Biochemist: The target is a putative protease inhibitor from Gammaproteobacteria, or possibly one domain of it: MMSIPYADNLKASKFAFQSYAALVLARQQKAPLGALREIWEHRADAASGLPLLQLGVALKTMGDATRGEEAIVLALKTPRIVMSGYGWVITVVHCATTR

The starting antibody Fv, numbered sequentially along each chain, is: VH: DVQLQESGPSLVKPSQTLSLTCSVTGDSITSGSWSWIRKFPGNRLEYMGYVDIDGDASYNPSLKSRISITRDTSKNQYYLDLNSVTTEDTATYYCANSSFDYWGQGTLVTVSA VL: DIVLTQSPATLSVTPGNSVSLSCRASQSVQVFLHWYQQKSHESPRLLIKYVDILVSGIPSRFSGSGSGTDFTLSINSVETEDFGMYFCQQQYGSVYTFGGGTKLEIK

Structural biologist: Every structure and binding outcome here is computed, with no measured affinities behind them.

Biochemist: Take light Y50R, Y92L and Y96K together. Light Y50 hydrogen-bonds to target R43 and E70 and packs against E70, L74 and K77, while light Y92 and Y96 graze target A44 and E41, respectively. Might this variant be expected to bind more poorly?

Structural biologist: Yes, much poorer binding is expected, so the parent stays. No reliable pose emerges. An arginine near target R43 and K77 could be repelled, but the three mutations share the blame.

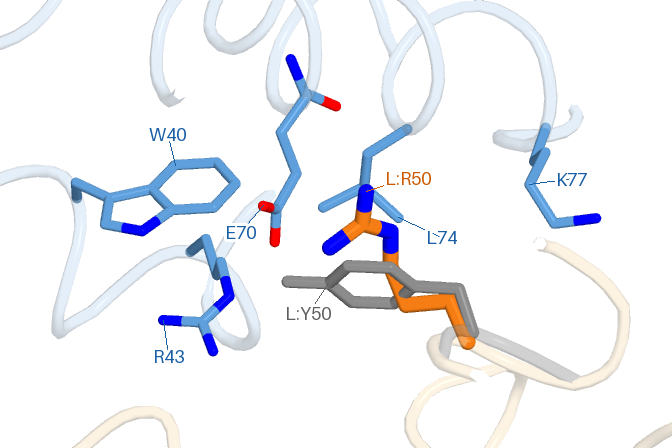
Light Y50R overlaid on the parent's pose near target R43, E70 and K77, with the old side chain gray, the new one orange and target residues blue. Only one of the repeated predictions is pictured each time, with dashes for its possible hydrogen bonds; the text counts only contacts that most of the models share.

Biochemist: Now heavy S98Y with light V31L and Y50F. Heavy S98 only brushes target E41, light V31 skims L74 and K77, and light Y50 bonds to R43 and E70. Any predicted binding penalty?

Structural biologist: Yes, a penalty. The pose shifts: heavy Y98 reaches target E41, H42 and D45, light L31 meets K77, and light F50 rests on R43, A44 and L74. The light Y50 hydrogen bonds go, as does heavy S31's to target R37. The new contacts apparently don't compensate.

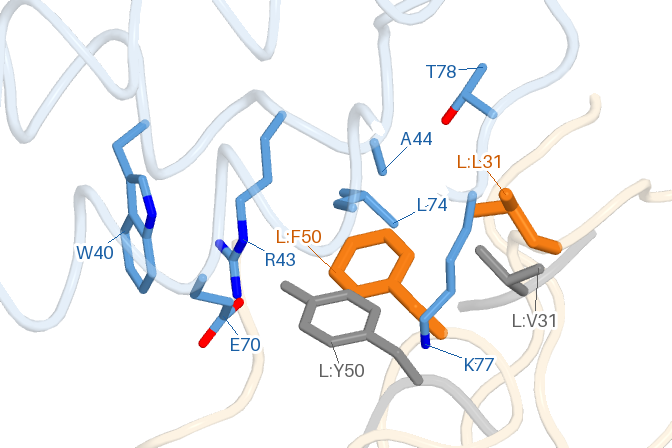
Light Y50F and V31L beside target R43, A44, E70, L74 and K77.

Biochemist: What verdict would you give heavy S98W alone, replacing that serine at the edge of target E41?

Structural biologist: Unfavourable; predicted binding goes down. The tryptophan packs against target R37, W40, E41 and R67, so the contacts don't explain the loss. Perhaps a bulky ring suits this largely charged patch poorly.

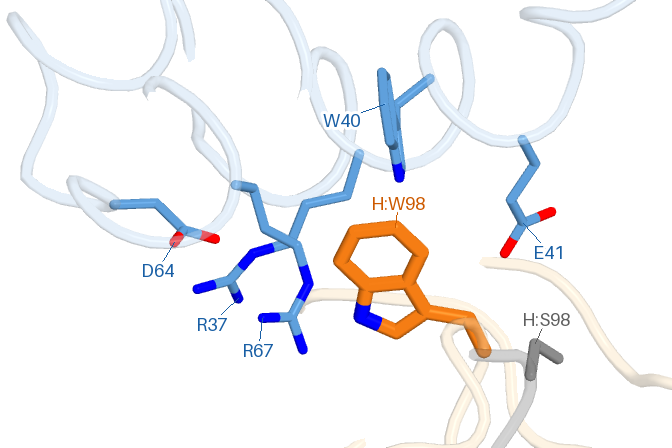
Heavy S98W among target R37, W40, E41 and R67.

Biochemist: Light Q91 hydrogen-bonds to target R43. Weaker or stronger with light Q91L?

Structural biologist: Weaker, by prediction, and the pose becomes uncertain. Leucine is similar in size but cannot accept a hydrogen bond, which probably leaves target R43 short of a partner.

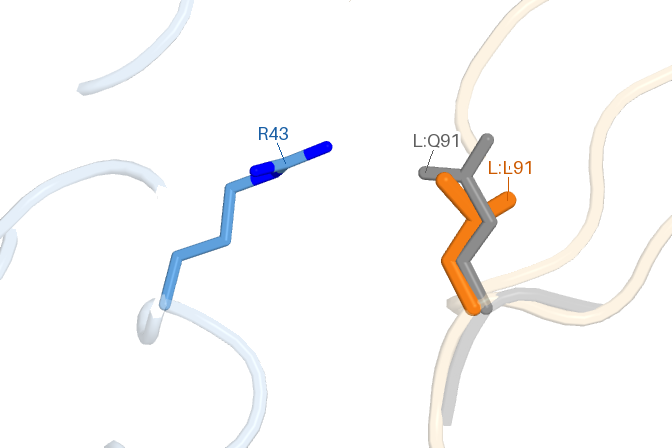
Light Q91L next to target R43.

Biochemist: Consider light V31Q, F32W and I53F. V31 lies at the fringe of target L74 and K77, F32 packs against R43, A44 and L74, and I53 against V73 and K77. Might binding be expected to suffer?

Structural biologist: Yes, it should be far poorer, and the model settles on no trustworthy pose. All three side chains grow, so crowding is plausible, though I can't single one out.

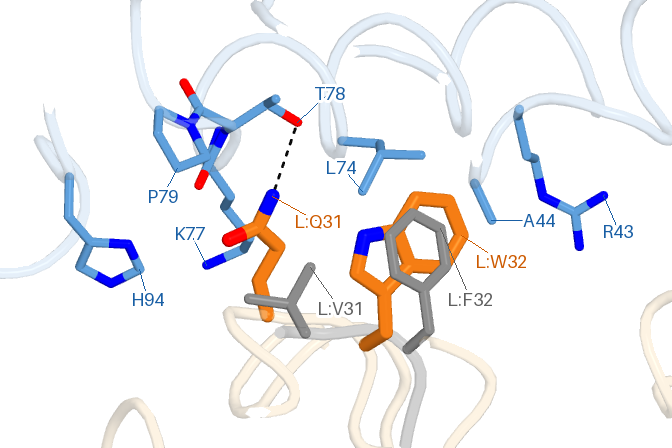
Light F32W and V31Q near target R43, A44, L74 and K77.

Biochemist: Heavy S31 makes a backbone hydrogen bond to target R37. Light Y50 bonds to R43 and E70, and light I53 covers V73 and K77. Any penalty from heavy S31K with light Y50F and I53T?

Structural biologist: Yes, a large predicted penalty, with no dependable pose. The lysine may put positive charge beside target R37, while the light mutations remove a hydroxyl and some nonpolar surface. Any of these could contribute.

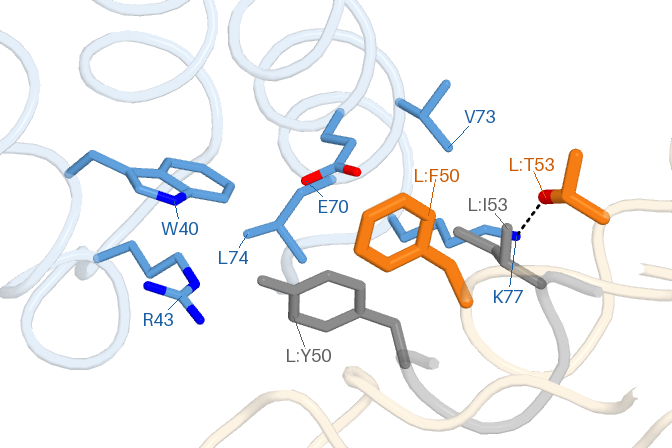
Light Y50F and I53T facing target R43, E70, V73, L74 and K77.

Biochemist: What is your verdict on light Q91R, again replacing the hydrogen-bond partner of target R43?

Structural biologist: Very unfavourable; computed binding falls sharply, and the antibody can't be placed with confidence. Like leucine, arginine offers no acceptor, and it presumably adds repulsion from target R43.

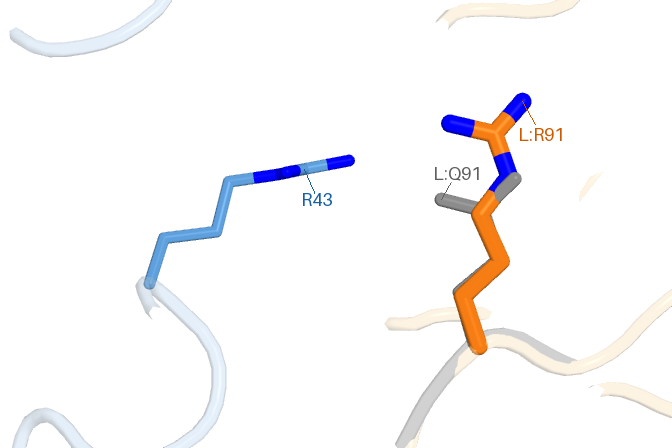
Light Q91R overlaid on the parent's pose beside target R43.

Biochemist: Next, heavy S33R with light V31L and Y50E. Heavy S33 hardly reaches target E41, light V31 grazes L74 and K77, and light Y50 bonds to R43 and E70. Weaker or stronger?

Structural biologist: Stronger in the prediction, and this becomes the parent. Heavy R33 forms salt bridges with target E38 and E41 and a hydrogen bond to H42. Light L31 packs on target L74. Light E50 pairs with target R43 and makes a backbone hydrogen bond to K77, although it sits close to the like-charged E70.

Elsewhere, heavy D27 gains a salt bridge to target R37, and heavy S98 bonds to E41 and R67. Better charge matching is a likely reason, but the credit belongs to the set.

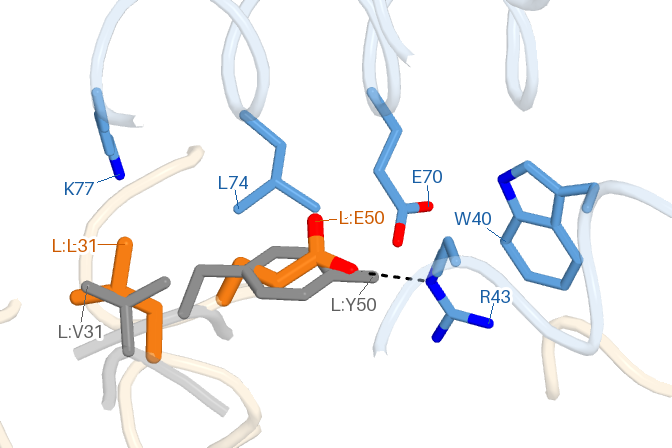
Light Y50E and V31L against target R43, E70, L74 and K77.

Biochemist: On that parent, heavy T30 just brushes target G34 and light L31 rests on L74. Might heavy T30S with light L31K be expected to bind more poorly?

Structural biologist: Yes, poorer binding is expected. Heavy S30 has no steady contact, and light K31 leaves target L74 and merely skims K77. Trading nonpolar packing for a charge near another lysine is the likelier cost, though it isn't isolated.

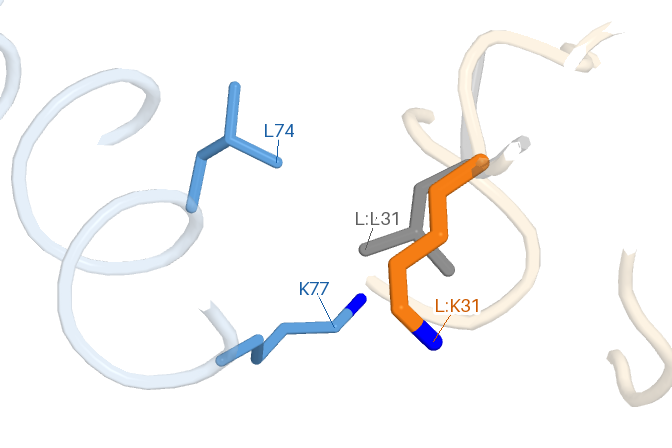
Light L31K near target L74 and K77.

Biochemist: Heavy R33 pairs with target E38 and E41, while light E50 and Q91 both engage R43. Any penalty from heavy R33Y with light E50Y and Q91S?

Structural biologist: Yes, a severe one is predicted. The pose moves, and heavy Y33 keeps only packing on target E41. Light Y50 regains its bonds to target R43 and E70, but light S91 just grazes A44, and heavy D27 loses target R37. Giving up so much polar pairing probably outweighs what the tyrosine restores.

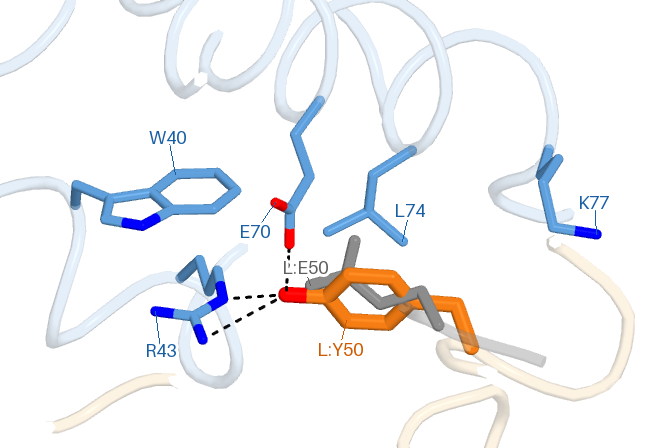
Light E50Y beside target R43, E70, L74 and K77.

Biochemist: What verdict would you give light L31Y, F32G and I53L? At present L31 packs against target L74, F32 against R43, A44 and L74, and I53 against V73.

Structural biologist: Unfavourable; modelled binding drops. Light L53 still covers target V73, but light Y31 and G32 make only glancing contacts, and neither holds L74. Light Q91 also loses target R43. New hydrogen bonds from light Q30 and Y92, to target A44 and D8 respectively, seem insufficient to replace that.

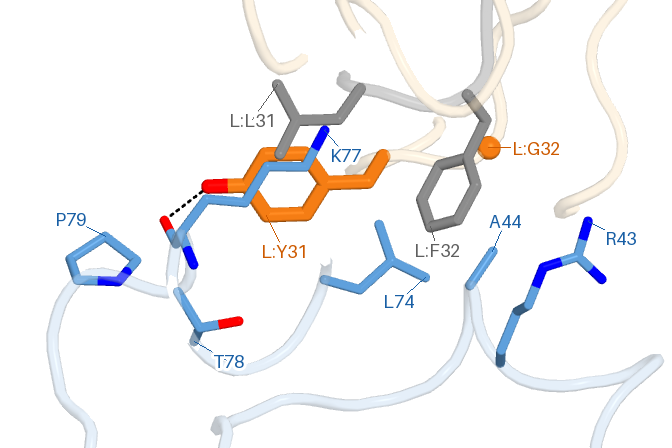
Light L31Y and F32G around target R43, A44, L74 and K77.

Biochemist: Light E50 pairs with target R43 but lies against E70, and light I53 packs on V73. Weaker or stronger with light E50Q and I53S?

Structural biologist: Predicted to be stronger, so both carry forward. Light Q50 gives up the salt bridge, bonds to the backbone of target E70 and keeps its own backbone bond to K77. Light S53 hydrogen-bonds to target K77, and heavy S99 now packs on R67. Relieving repulsion from target E70 may be the gain, but the serine could contribute too.

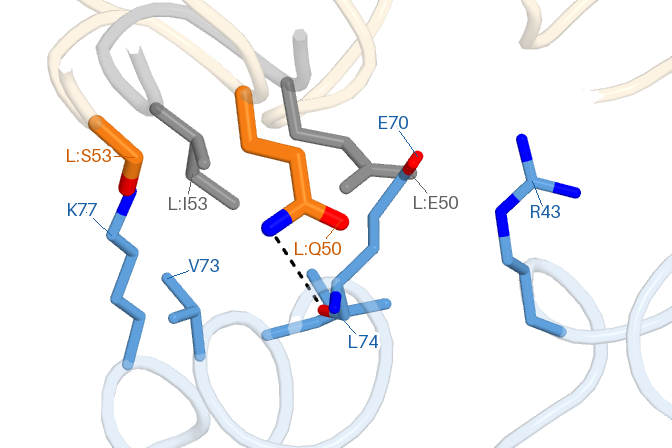
Light E50Q and I53S with target R43, E70, V73 and K77.

Biochemist: Heavy R33 still forms salt bridges with target E38 and E41. Might heavy R33E be expected to weaken binding?

Structural biologist: Yes, it should be far weaker, and no convincing pose remains. The reversal removes those bridges and would aim an acid at two glutamates.

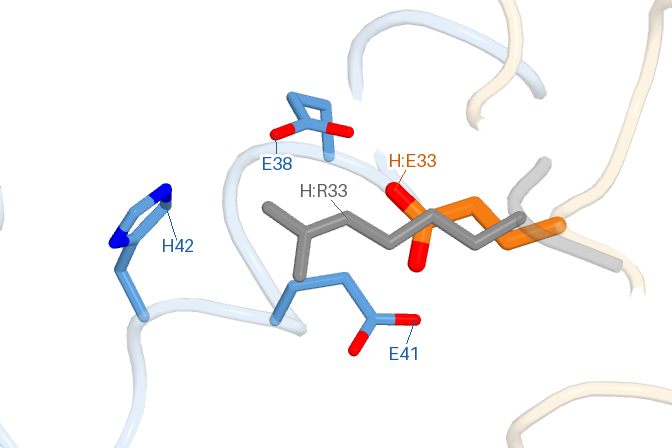
Heavy R33E overlaid on the parent's pose near target E38, E41 and H42.

Biochemist: Any penalty from light F32V alone, where the ring lies across target R43, A44 and L74?

Structural biologist: Yes, a large computed penalty. Valine reaches only target A44. Heavy D27 loses target R37, heavy S99 loses R67, and light Q50 loses its bond to E70, while heavy D52 ends up near the like-charged E38. The ring seems to seat the wider interface, which being nonpolar isn't enough to do.

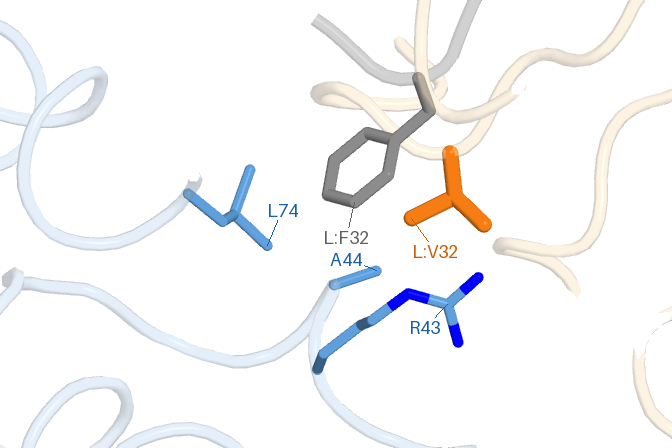
Light F32V facing target R43, A44 and L74.

Biochemist: And your verdict on heavy R33G, replacing the partner of target E38 and E41 with glycine?

Structural biologist: Strongly unfavourable; predicted binding plunges, with no credible pose. Glycine brings no repulsion, so this parent appears to depend on the arginine itself, though added loop flexibility could also matter.

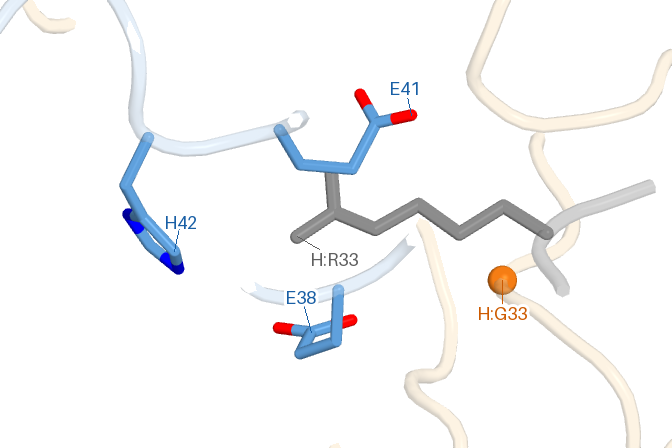
Heavy R33G near target E38, E41 and H42.

Biochemist: Light Q50 packs against target E70 and bonds to its backbone, with its own backbone bonding to K77. Weaker or stronger with light Q50V?

Structural biologist: Stronger, as modelled, and it becomes the parent. Valine packs against target E70, V73 and L74 and retains the backbone bond to K77. The hydrogen bond to target E70 goes, as does light S53's to K77. A compact nonpolar group apparently fits this stretch of helix well enough to outweigh them.

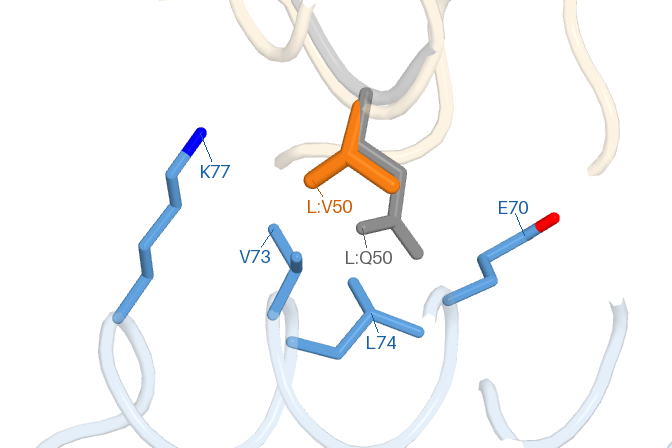
Light Q50V against target E70, V73, L74 and K77.

Biochemist: Which design comes out best overall?

Structural biologist: That one, carrying heavy S33R and light V31L, Y50V and I53S. Its modelled interface is confident, and it is predicted to bind far better than the start. Its sequence is: VH: DVQLQESGPSLVKPSQTLSLTCSVTGDSITSGRWSWIRKFPGNRLEYMGYVDIDGDASYNPSLKSRISITRDTSKNQYYLDLNSVTTEDTATYYCANSSFDYWGQGTLVTVSA VL: DIVLTQSPATLSVTPGNSVSLSCRASQSVQLFLHWYQQKSHESPRLLIKVVDSLVSGIPSRFSGSGSGTDFTLSINSVETEDFGMYFCQQQYGSVYTFGGGTKLEIK

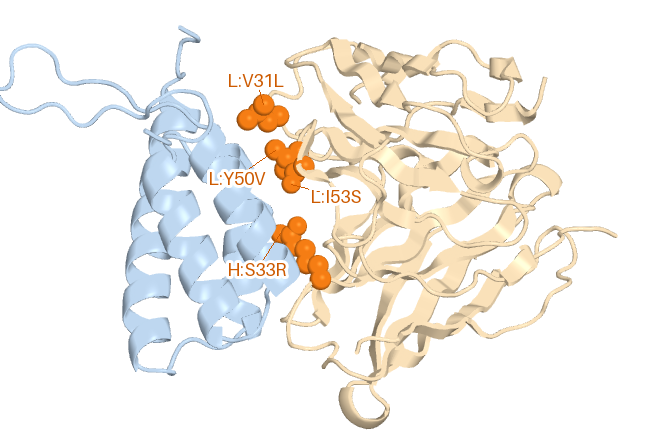
The whole final complex, with the target pale blue, the antibody pale orange and the side chains that differ from the start as orange spheres.

Biochemist: So what does this target want from a binder?

Structural biologist: The predictions favour matched charges on one side and fitted packing on the other. In the heavy chain, they favour arginine at 33 for target E38 and E41, with D27 and S31 engaging target R37. A small polar side chain at heavy 98 bonds to target E41 and R67, where aromatics fare worse.

In the light chain, they favour phenylalanine at 32 across target R43, A44 and L74, and glutamine at 91 as an acceptor for R43. Valine at light 50 and leucine at light 31 cover the patch around target L74, though the leucine is never tested alone. Light D52 pairs with target K77.

They argue against an acid or glycine at heavy 33, shrinking light F32, and leucine or arginine at light 91. Variants with a positive charge at light 31 or 50 also fare poorly, though only in combinations. Extra contacts alone don't guarantee better predicted binding.